Nanobody swaps against a GIY-YIG nuclease superfamily protein, step by step

The target is a GIY-YIG nuclease superfamily protein from Hyphomicrobiales.

Target sequence: MDGAYVYILKCADGSYYAGTARDGLQRRVDEHNAGSFGGYTALRRPVALVFSQWFERVTDAIAAERQIKGWSRAKRKL

Starting design, a nanobody, numbered straight along the chain: DVQLVESGGGLVQPGGSLRLSCAASESISRDTFYAWYRQGPGEQRELVAVILMGDDAFYADSVKGRFTISRDNAKNMVYLLMSNLRPEDTAVYYCNRGPKRPWGQGTQVTVSS

Predicted complex (target, then binder):
Amino acid sequence: MDGAYVYILKCADGSYYAGTARDGLQRRVDEHNAGSFGGYTALRRPVALVFSQWFERVTDAIAAERQIKGWSRAKRKL
Amino acid sequence: DVQLVESGGGLVQPGGSLRLSCAASESISRDTFYAWYRQGPGEQRELVAVILMGDDAFYADSVKGRFTISRDNAKNMVYLLMSNLRPEDTAVYYCNRGPKRPWGQGTQVTVSS
Repeated sequence: MDGAYVYILKCADGSYYAGTARDGLQRRVDEHNAGSFGGYTALRRPVALVFSQWFERVTDAIAAERQIKGWSRAKRKL
Repeated sequence: DVQLVESGGGLVQPGGSLRLSCAASESISRDTFYAWYRQGPGEQRELVAVILMGDDAFYADSVKGRFTISRDNAKNMVYLLMSNLRPEDTAVYYCNRGPKRPWGQGTQVTVSS
């Protein structure tokens, strides 16, 4: 209830997407692959889960997500 | 049932190097992912480095170019090679594998100037 996953998806074009999910991590991945979120991942399906970490506090998961999103931009040179 | 034990911490001078180890009690494979975190005096556990499925690695900006995460599947080990250490790197370092596992005891790294 008071925790969340941070996760990273690898998209079909080789790029990465980071997100958080309060519960139902597999459901969240399935929703991305169904196109339910639209946007970045829907246009780059299929996506695969390549990292996840549970944090007991949602705020820690959000902080980790922000770190990872910054890394993704900095790593444009893949 | 997977046990992850951190080791290799210590007291080191600025500019020094350490290699932290994370020993896993079961097989490590390319189909898993690991991360190193640190928690300095004060609070929040900070993500430092991630090795993804397929061996891509990402790093926090504060350690990029100085730290390297790696794994050795044959030895069931994950490593964090730290070089050019600074006082700001002082922290307890933890490894973990997702998605949902207890945190270990960590290993203390102290960089004293």

Nobody has measured binding here: the structures and the effects described below are all outputs of a structure prediction model.

1. The first swap is F58->Y, in CDR2 of the nanobody. In the starting design, F58 lies against Y16, W71 and the long side chain of K75 on the target. Tyrosine keeps the aromatic ring and adds a hydroxyl. The swap is strongly disfavored by the calculation, and the model no longer places residue 58 against the target with any confidence. The likely problem is the added polar group, in a spot where the plain ring was already well packed. F58 stays.

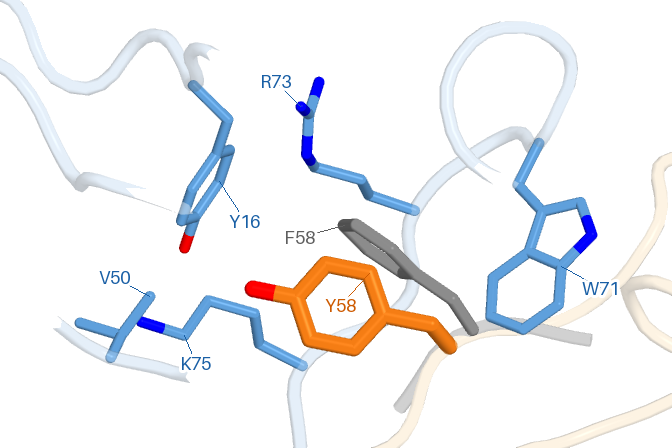
Close-up of F58->Y, with the old side chain in gray, the new one in orange, and target residues Y16, V50, W71, R73 and K75 in blue. These views use one predicted model apiece and draw its polar contacts as dashes; only those that persist from model to model count as bonds in the text.

2. Next is G98->H, in CDR3. G98 has no side chain and only grazes S52 and Q53 of the target. Histidine puts a sizeable, polar aromatic ring there. In silico the variant underperforms the working design by a wide margin, with no reliable placement for H98. A plausible reading is that there is too little room beside S52 and Q53 for a side chain this large. The working design keeps its glycine.

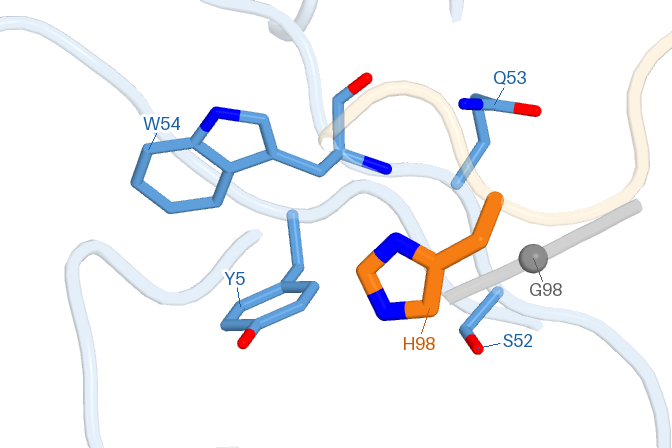
Close-up of G98->H laid onto the earlier design's pose, with target residues Y5, S52, Q53 and W54.

3. This step joins two neighboring CDR3 swaps, G98->Q + P99->L. G98 still makes only light contact with S52 and Q53. P99 does more: it packs against the target's Y5, and its backbone hydrogen-bonds with the backbone of W54. Together the swaps do far worse than the working design by the model's reckoning, and neither new residue gets a trustworthy position. Q98 is another large side chain at the glycine position, which may be part of the trouble, but the pair can't be separated from this result. Both original residues remain.

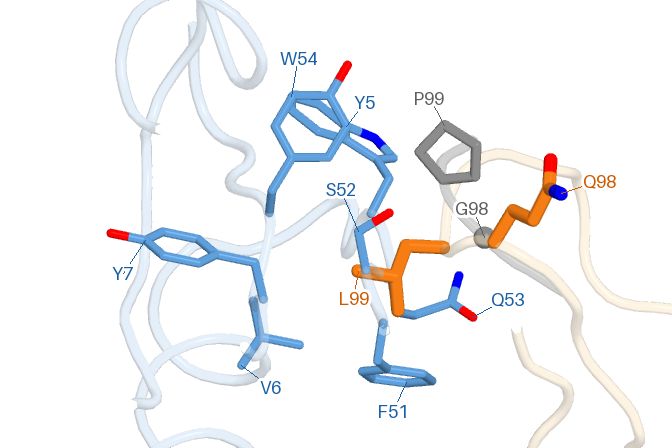
Close-up of G98->Q + P99->L laid onto the earlier design's pose, with target residues Y5, V6, Y7, F51, S52, Q53 and W54.

4. K100->F is also in CDR3. K100 rests against W54 of the target, and the swap trades a long, charged chain for an aromatic ring. The calculation is indifferent, ranking the variant about level with the working design. F100 makes no steady contact with the target, and the framework residue A60 loses its packing on W71. Two aromatic residues might be expected to pair up, but the model doesn't show it. Since the score-neutral result comes with lost contacts, the contacts alone don't explain it. K100 is retained.

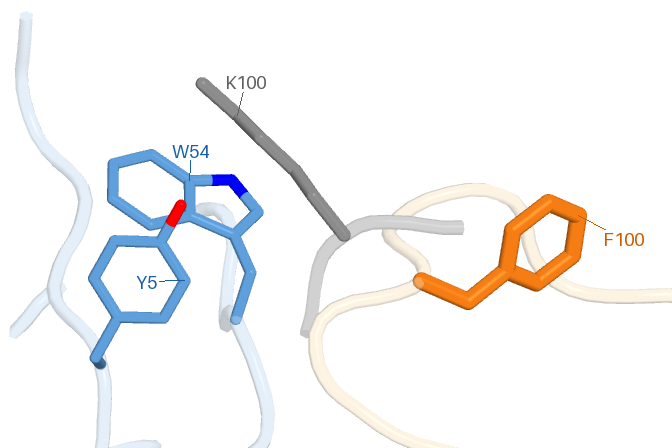
Close-up of K100->F, with target residues Y5 and W54.

5. V50->I is a small change in CDR2. V50 sits against two aromatic residues of the target, F51 and W71. Isoleucine has the same branched, greasy character with one more carbon. This swap outperforms the working design in silico. I50 keeps F51 and W71 and also reaches I68, so the probable gain is extra nonpolar contact in a nonpolar pocket. The working design now carries I50.

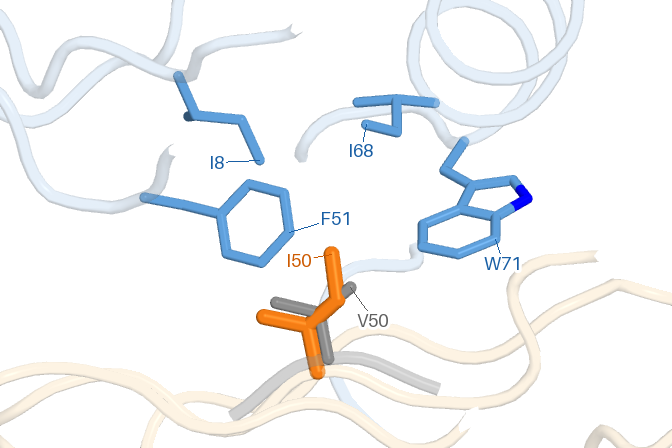
Close-up of V50->I, with target residues I8, F51, I68 and W71.

6. D56->F is in CDR2 as well. D56 makes a hydrogen bond to Y16 of the target. Phenylalanine is larger, uncharged and unable to make that bond through its side chain. The calculation disfavors it heavily, and F56 has no dependable position in the model. Losing a polar partner for Y16 is the simplest explanation. D56 stays, alongside I50.

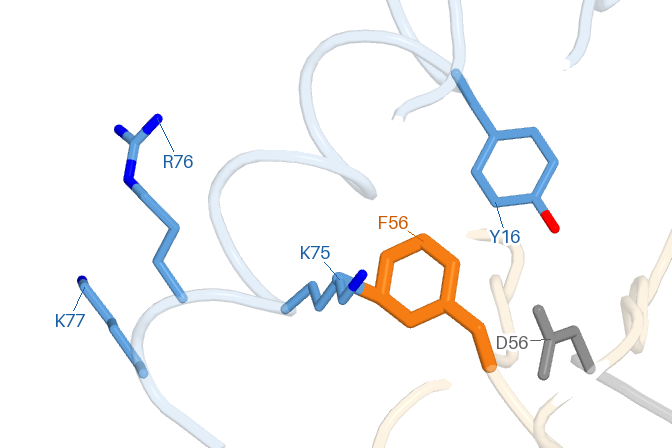
Close-up of D56->F, with target residues Y16, K75, R76 and K77.

7. Two distant swaps come together here: F33->G in CDR1 and P99->E in CDR3. F33 packs on V50 and F51 of the target, while P99 packs on Y5 and shares a backbone hydrogen bond with W54. On paper the pair gives up a good deal of nonpolar surface. Even so, it is favored by the calculation over the working design. G33 now forms a backbone hydrogen bond with V50, and E99 only brushes W54. Elsewhere, L52 reaches I8, M53 pairs with V50 through the backbone, and G98 takes up a backbone bond with W54; Q44 loses its bond to D60, and W103 its packing on Q53. More backbone pairing may outweigh the lost side-chain contact, though neither swap can be credited alone. G33 and E99 both join the working design.

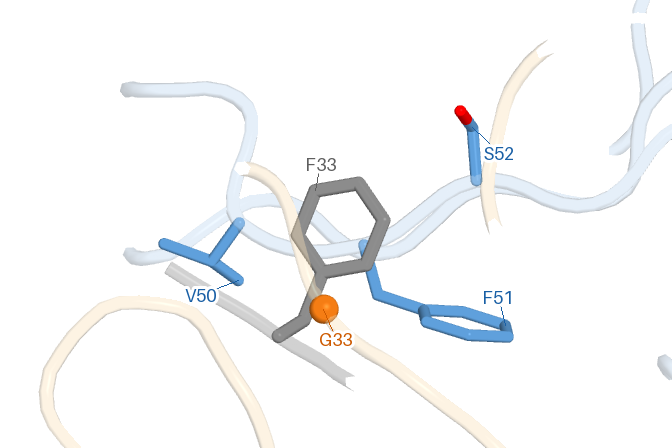
Close-up of F33->G, with target residues V50, F51 and S52.

8. L52->I, in CDR2, keeps the size and greasiness of the side chain but moves its branch. L52 touches I8, Y16, V50 and F51 on the target. The variant is predicted to do about as well as the working design, no clear gain or loss. I52 holds on to Y16 and V50 but lets go of I8 and F51. The model also drops the G33 backbone bond with V50, the packing of M53 on V50 and that of D56 on Y16. With so many contacts gone, a level result isn't explained by the contact list. L52 remains.

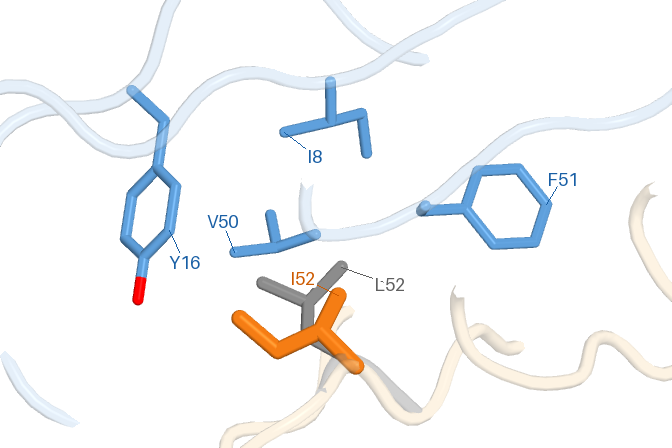
Close-up of L52->I, with target residues I8, Y16, V50 and F51.

9. I50->F returns to the CDR2 position changed in step 5. I50 packs on F51, I68 and W71, and phenylalanine offers a larger, aromatic surface to the same neighbors. In silico it falls far behind the working design. F50 actually keeps all three contacts and adds I8, but the G33 bond with V50, the L52 contact with I8 and the G98 bond with W54 all disappear. Valine, isoleucine and phenylalanine together suggest a size limit: one more carbon helps, a full ring is probably too much. I50 holds its place.

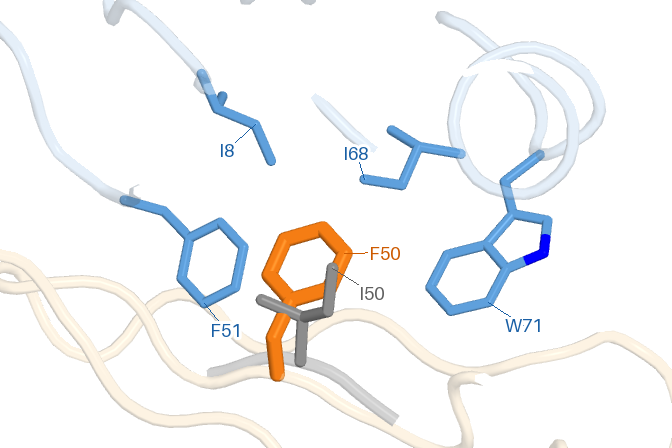
Close-up of I50->F, with target residues I8, F51, I68 and W71.

10. Y59->F, at the end of CDR2, removes one hydroxyl. Y59 only skims W71 of the target. The model sees essentially no difference between this variant and the working design. F59 skims W71 in the same way, so the hydroxyl seems to matter little to an already marginal contact. Y59 is left in place.

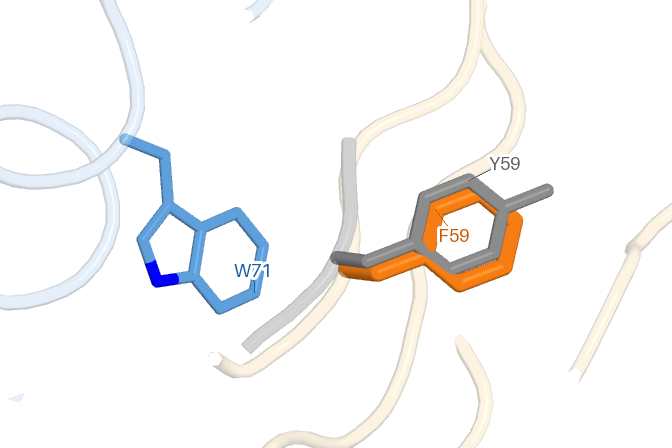
Close-up of Y59->F, with target residue W71.

11. This step pairs Y34->R in CDR1 with N96->Y in CDR3. Y34 has a slight contact with F51 of the target, and N96 packs on Q53. The pair underperforms the working design in silico. R34 still has only a slight contact with F51. Y96 keeps its packing on Q53 and even adds a side-chain hydrogen bond to the backbone of W54. Against that, G33 loses its backbone bond with V50, L52 its contact with I8, and D56 its packing on Y16. One local gain evidently doesn't make up for the rest, and the result doesn't say which swap is responsible. Neither is carried forward.

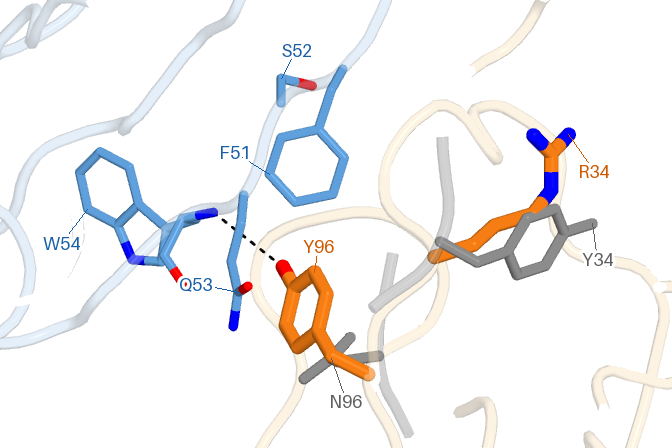
Close-up of Y34->R + N96->Y, with target residues F51, S52, Q53 and W54.

12. G98->S tests a very small side chain at the CDR3 glycine. In the current working design, G98 forms backbone hydrogen bonds with both S52 and W54 of the target. The calculation puts the serine variant roughly level with the working design. S98 keeps the S52 bond and packs on that residue, but the W54 bond goes, as does the one between G33 and V50. Serine is small and polar, which probably makes it tolerable next to S52. With no clear advantage, G98 is kept.

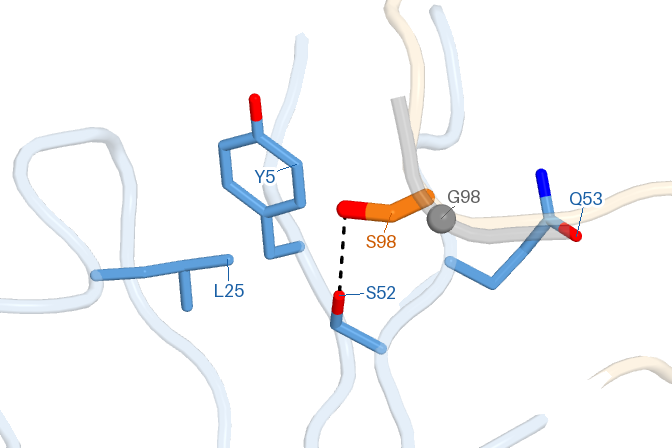
Close-up of G98->S, with target residues Y5, L25, S52 and Q53.

13. R97->F + G98->D changes two adjacent CDR3 residues. R97 makes only faint contact with S52 and Q53, while G98 holds its backbone bonds with S52 and W54. The combination is ranked far below the working design, and the model can't settle either new residue on the target. Aspartate brings a charge and phenylalanine a bulky ring, and either could be the cause; the pair doesn't reveal which. R97 and G98 both stay.

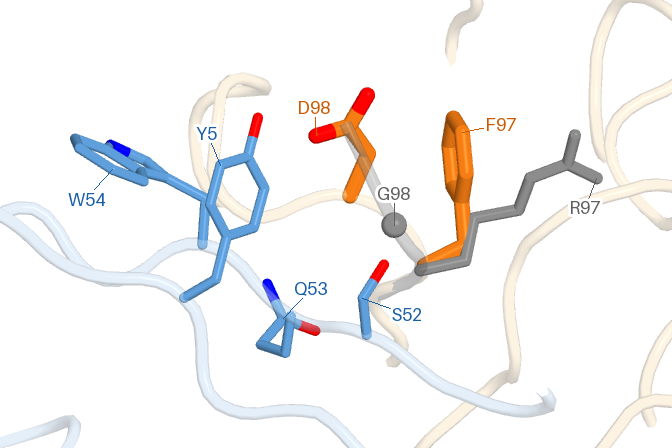
Close-up of R97->F + G98->D laid onto the earlier design's pose, with target residues Y5, S52, Q53 and W54.

14. G33->Y + G98->L fills in two glycines at once, one in CDR1 and one in CDR3. G33 is bonded through its backbone to V50 of the target, and G98 to S52 and W54. The calculation strongly disfavors the pair. Y33 looks busy, packing on V50, F51 and S52 and hydrogen-bonding to S52, but L98 merely grazes Q53. The backbone bonds of both glycines are gone, and so are the L52 contact with I8 and the D56 packing on Y16. Added bulk seems a poor trade for that backbone pairing, with the blame unassigned between the two. The glycines remain.

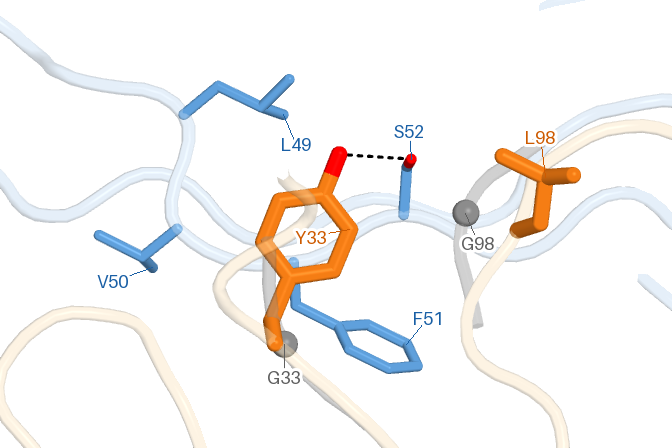
Close-up of G33->Y + G98->L, with target residues L49, V50, F51 and S52.

15. G98->V puts a branched, nonpolar side chain at the same CDR3 position, where the glycine bonds through its backbone to S52 and W54. On its own, this swap is predicted to be worse than the working design. V98 keeps the S52 bond and packs on S52, yet loses W54, while L52 again lets go of I8 and D56 of its packing on Y16. Serine lost the W54 bond too without a clear penalty, so valine's greater size and lack of polarity are the likelier issue. G98 stays once more.

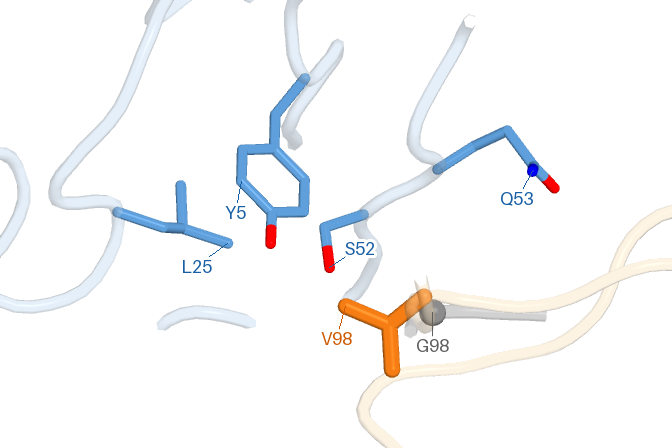
Close-up of G98->V, with target residues Y5, L25, S52 and Q53.

16. R97->G removes a large, charged side chain from CDR3. R97 touches S52 and Q53 of the target only lightly. The calculation favors the glycine variant over the working design. G97 makes a hydrogen bond to Q53 through its backbone, G98 gains a further backbone bond to S52, and W103 packs on Q53 again; the G98 bond with W54 is lost. Clearing away a bulky side chain that contributed little may let the loop's backbone do more. G97 enters the working design.

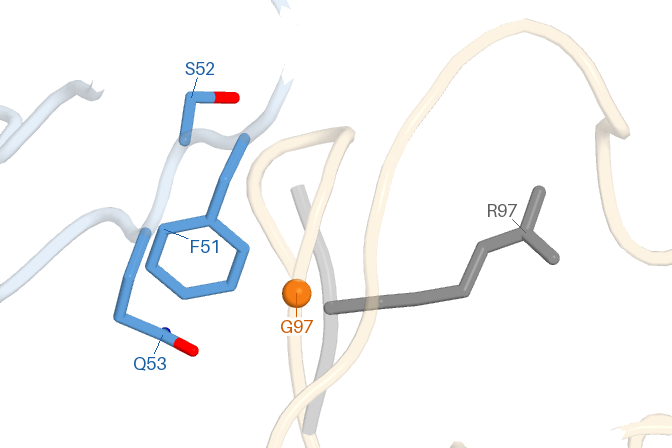
Close-up of R97->G, with target residues F51, S52 and Q53.

The best design overall is therefore the one from step 16, carrying F33->G, V50->I, R97->G and P99->E. It is predicted to be far better than the starting design.

Final design: DVQLVESGGGLVQPGGSLRLSCAASESISRDTGYAWYRQGPGEQRELVAIILMGDDAFYADSVKGRFTISRDNAKNMVYLLMSNLRPEDTAVYYCNGGEKRPWGQGTQVTVSS

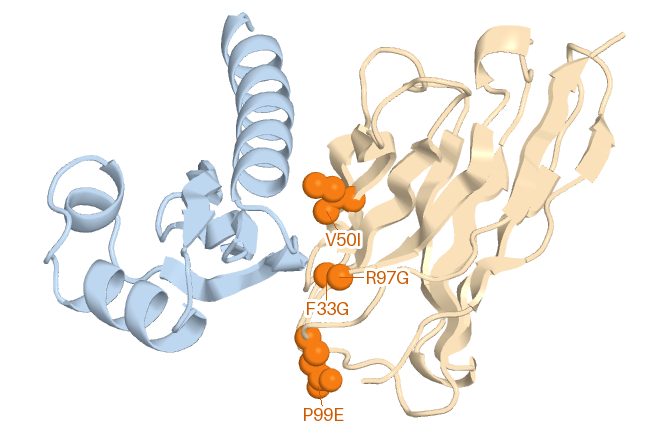
The whole final complex, with the target in pale blue, the binder in pale orange, and the side chains that differ from the start as orange spheres.

What does this target want from a binder? The predictions favor a nonpolar CDR2 face against F51, I68 and W71. Position 50 carries much of it and wants a mid-sized branched side chain: isoleucine beats valine, and phenylalanine is too much. Position 58 wants a plain phenylalanine ring against Y16, W71 and K75, without tyrosine's hydroxyl. Position 52 accepts leucine or isoleucine. Position 56 should keep its aspartate, which bonds to Y16, rather than take a large nonpolar ring.

Along V50 to W54 of the target, the predictions favor small residues that pair through their backbone. Position 98 wants glycine, or serine at about equal rank; valine is worse and histidine far worse. Glycine also beats arginine at position 97. Glycine at 33 and glutamate at 99 succeeded only as a pair, so their separate worth is unknown. Positions 59 and 100 look forgiving in the one swap tried at each. Y37, L47 and M53 also make contacts in the final model, but they were never varied, so keeping them is caution more than a tested lesson.

The main thing to avoid is bulk in the CDR3 stretch facing S52 and Q53. The other is judging a swap by its own new contacts: F50, Y96 and Y33 all gained some in variants that ranked lower overall.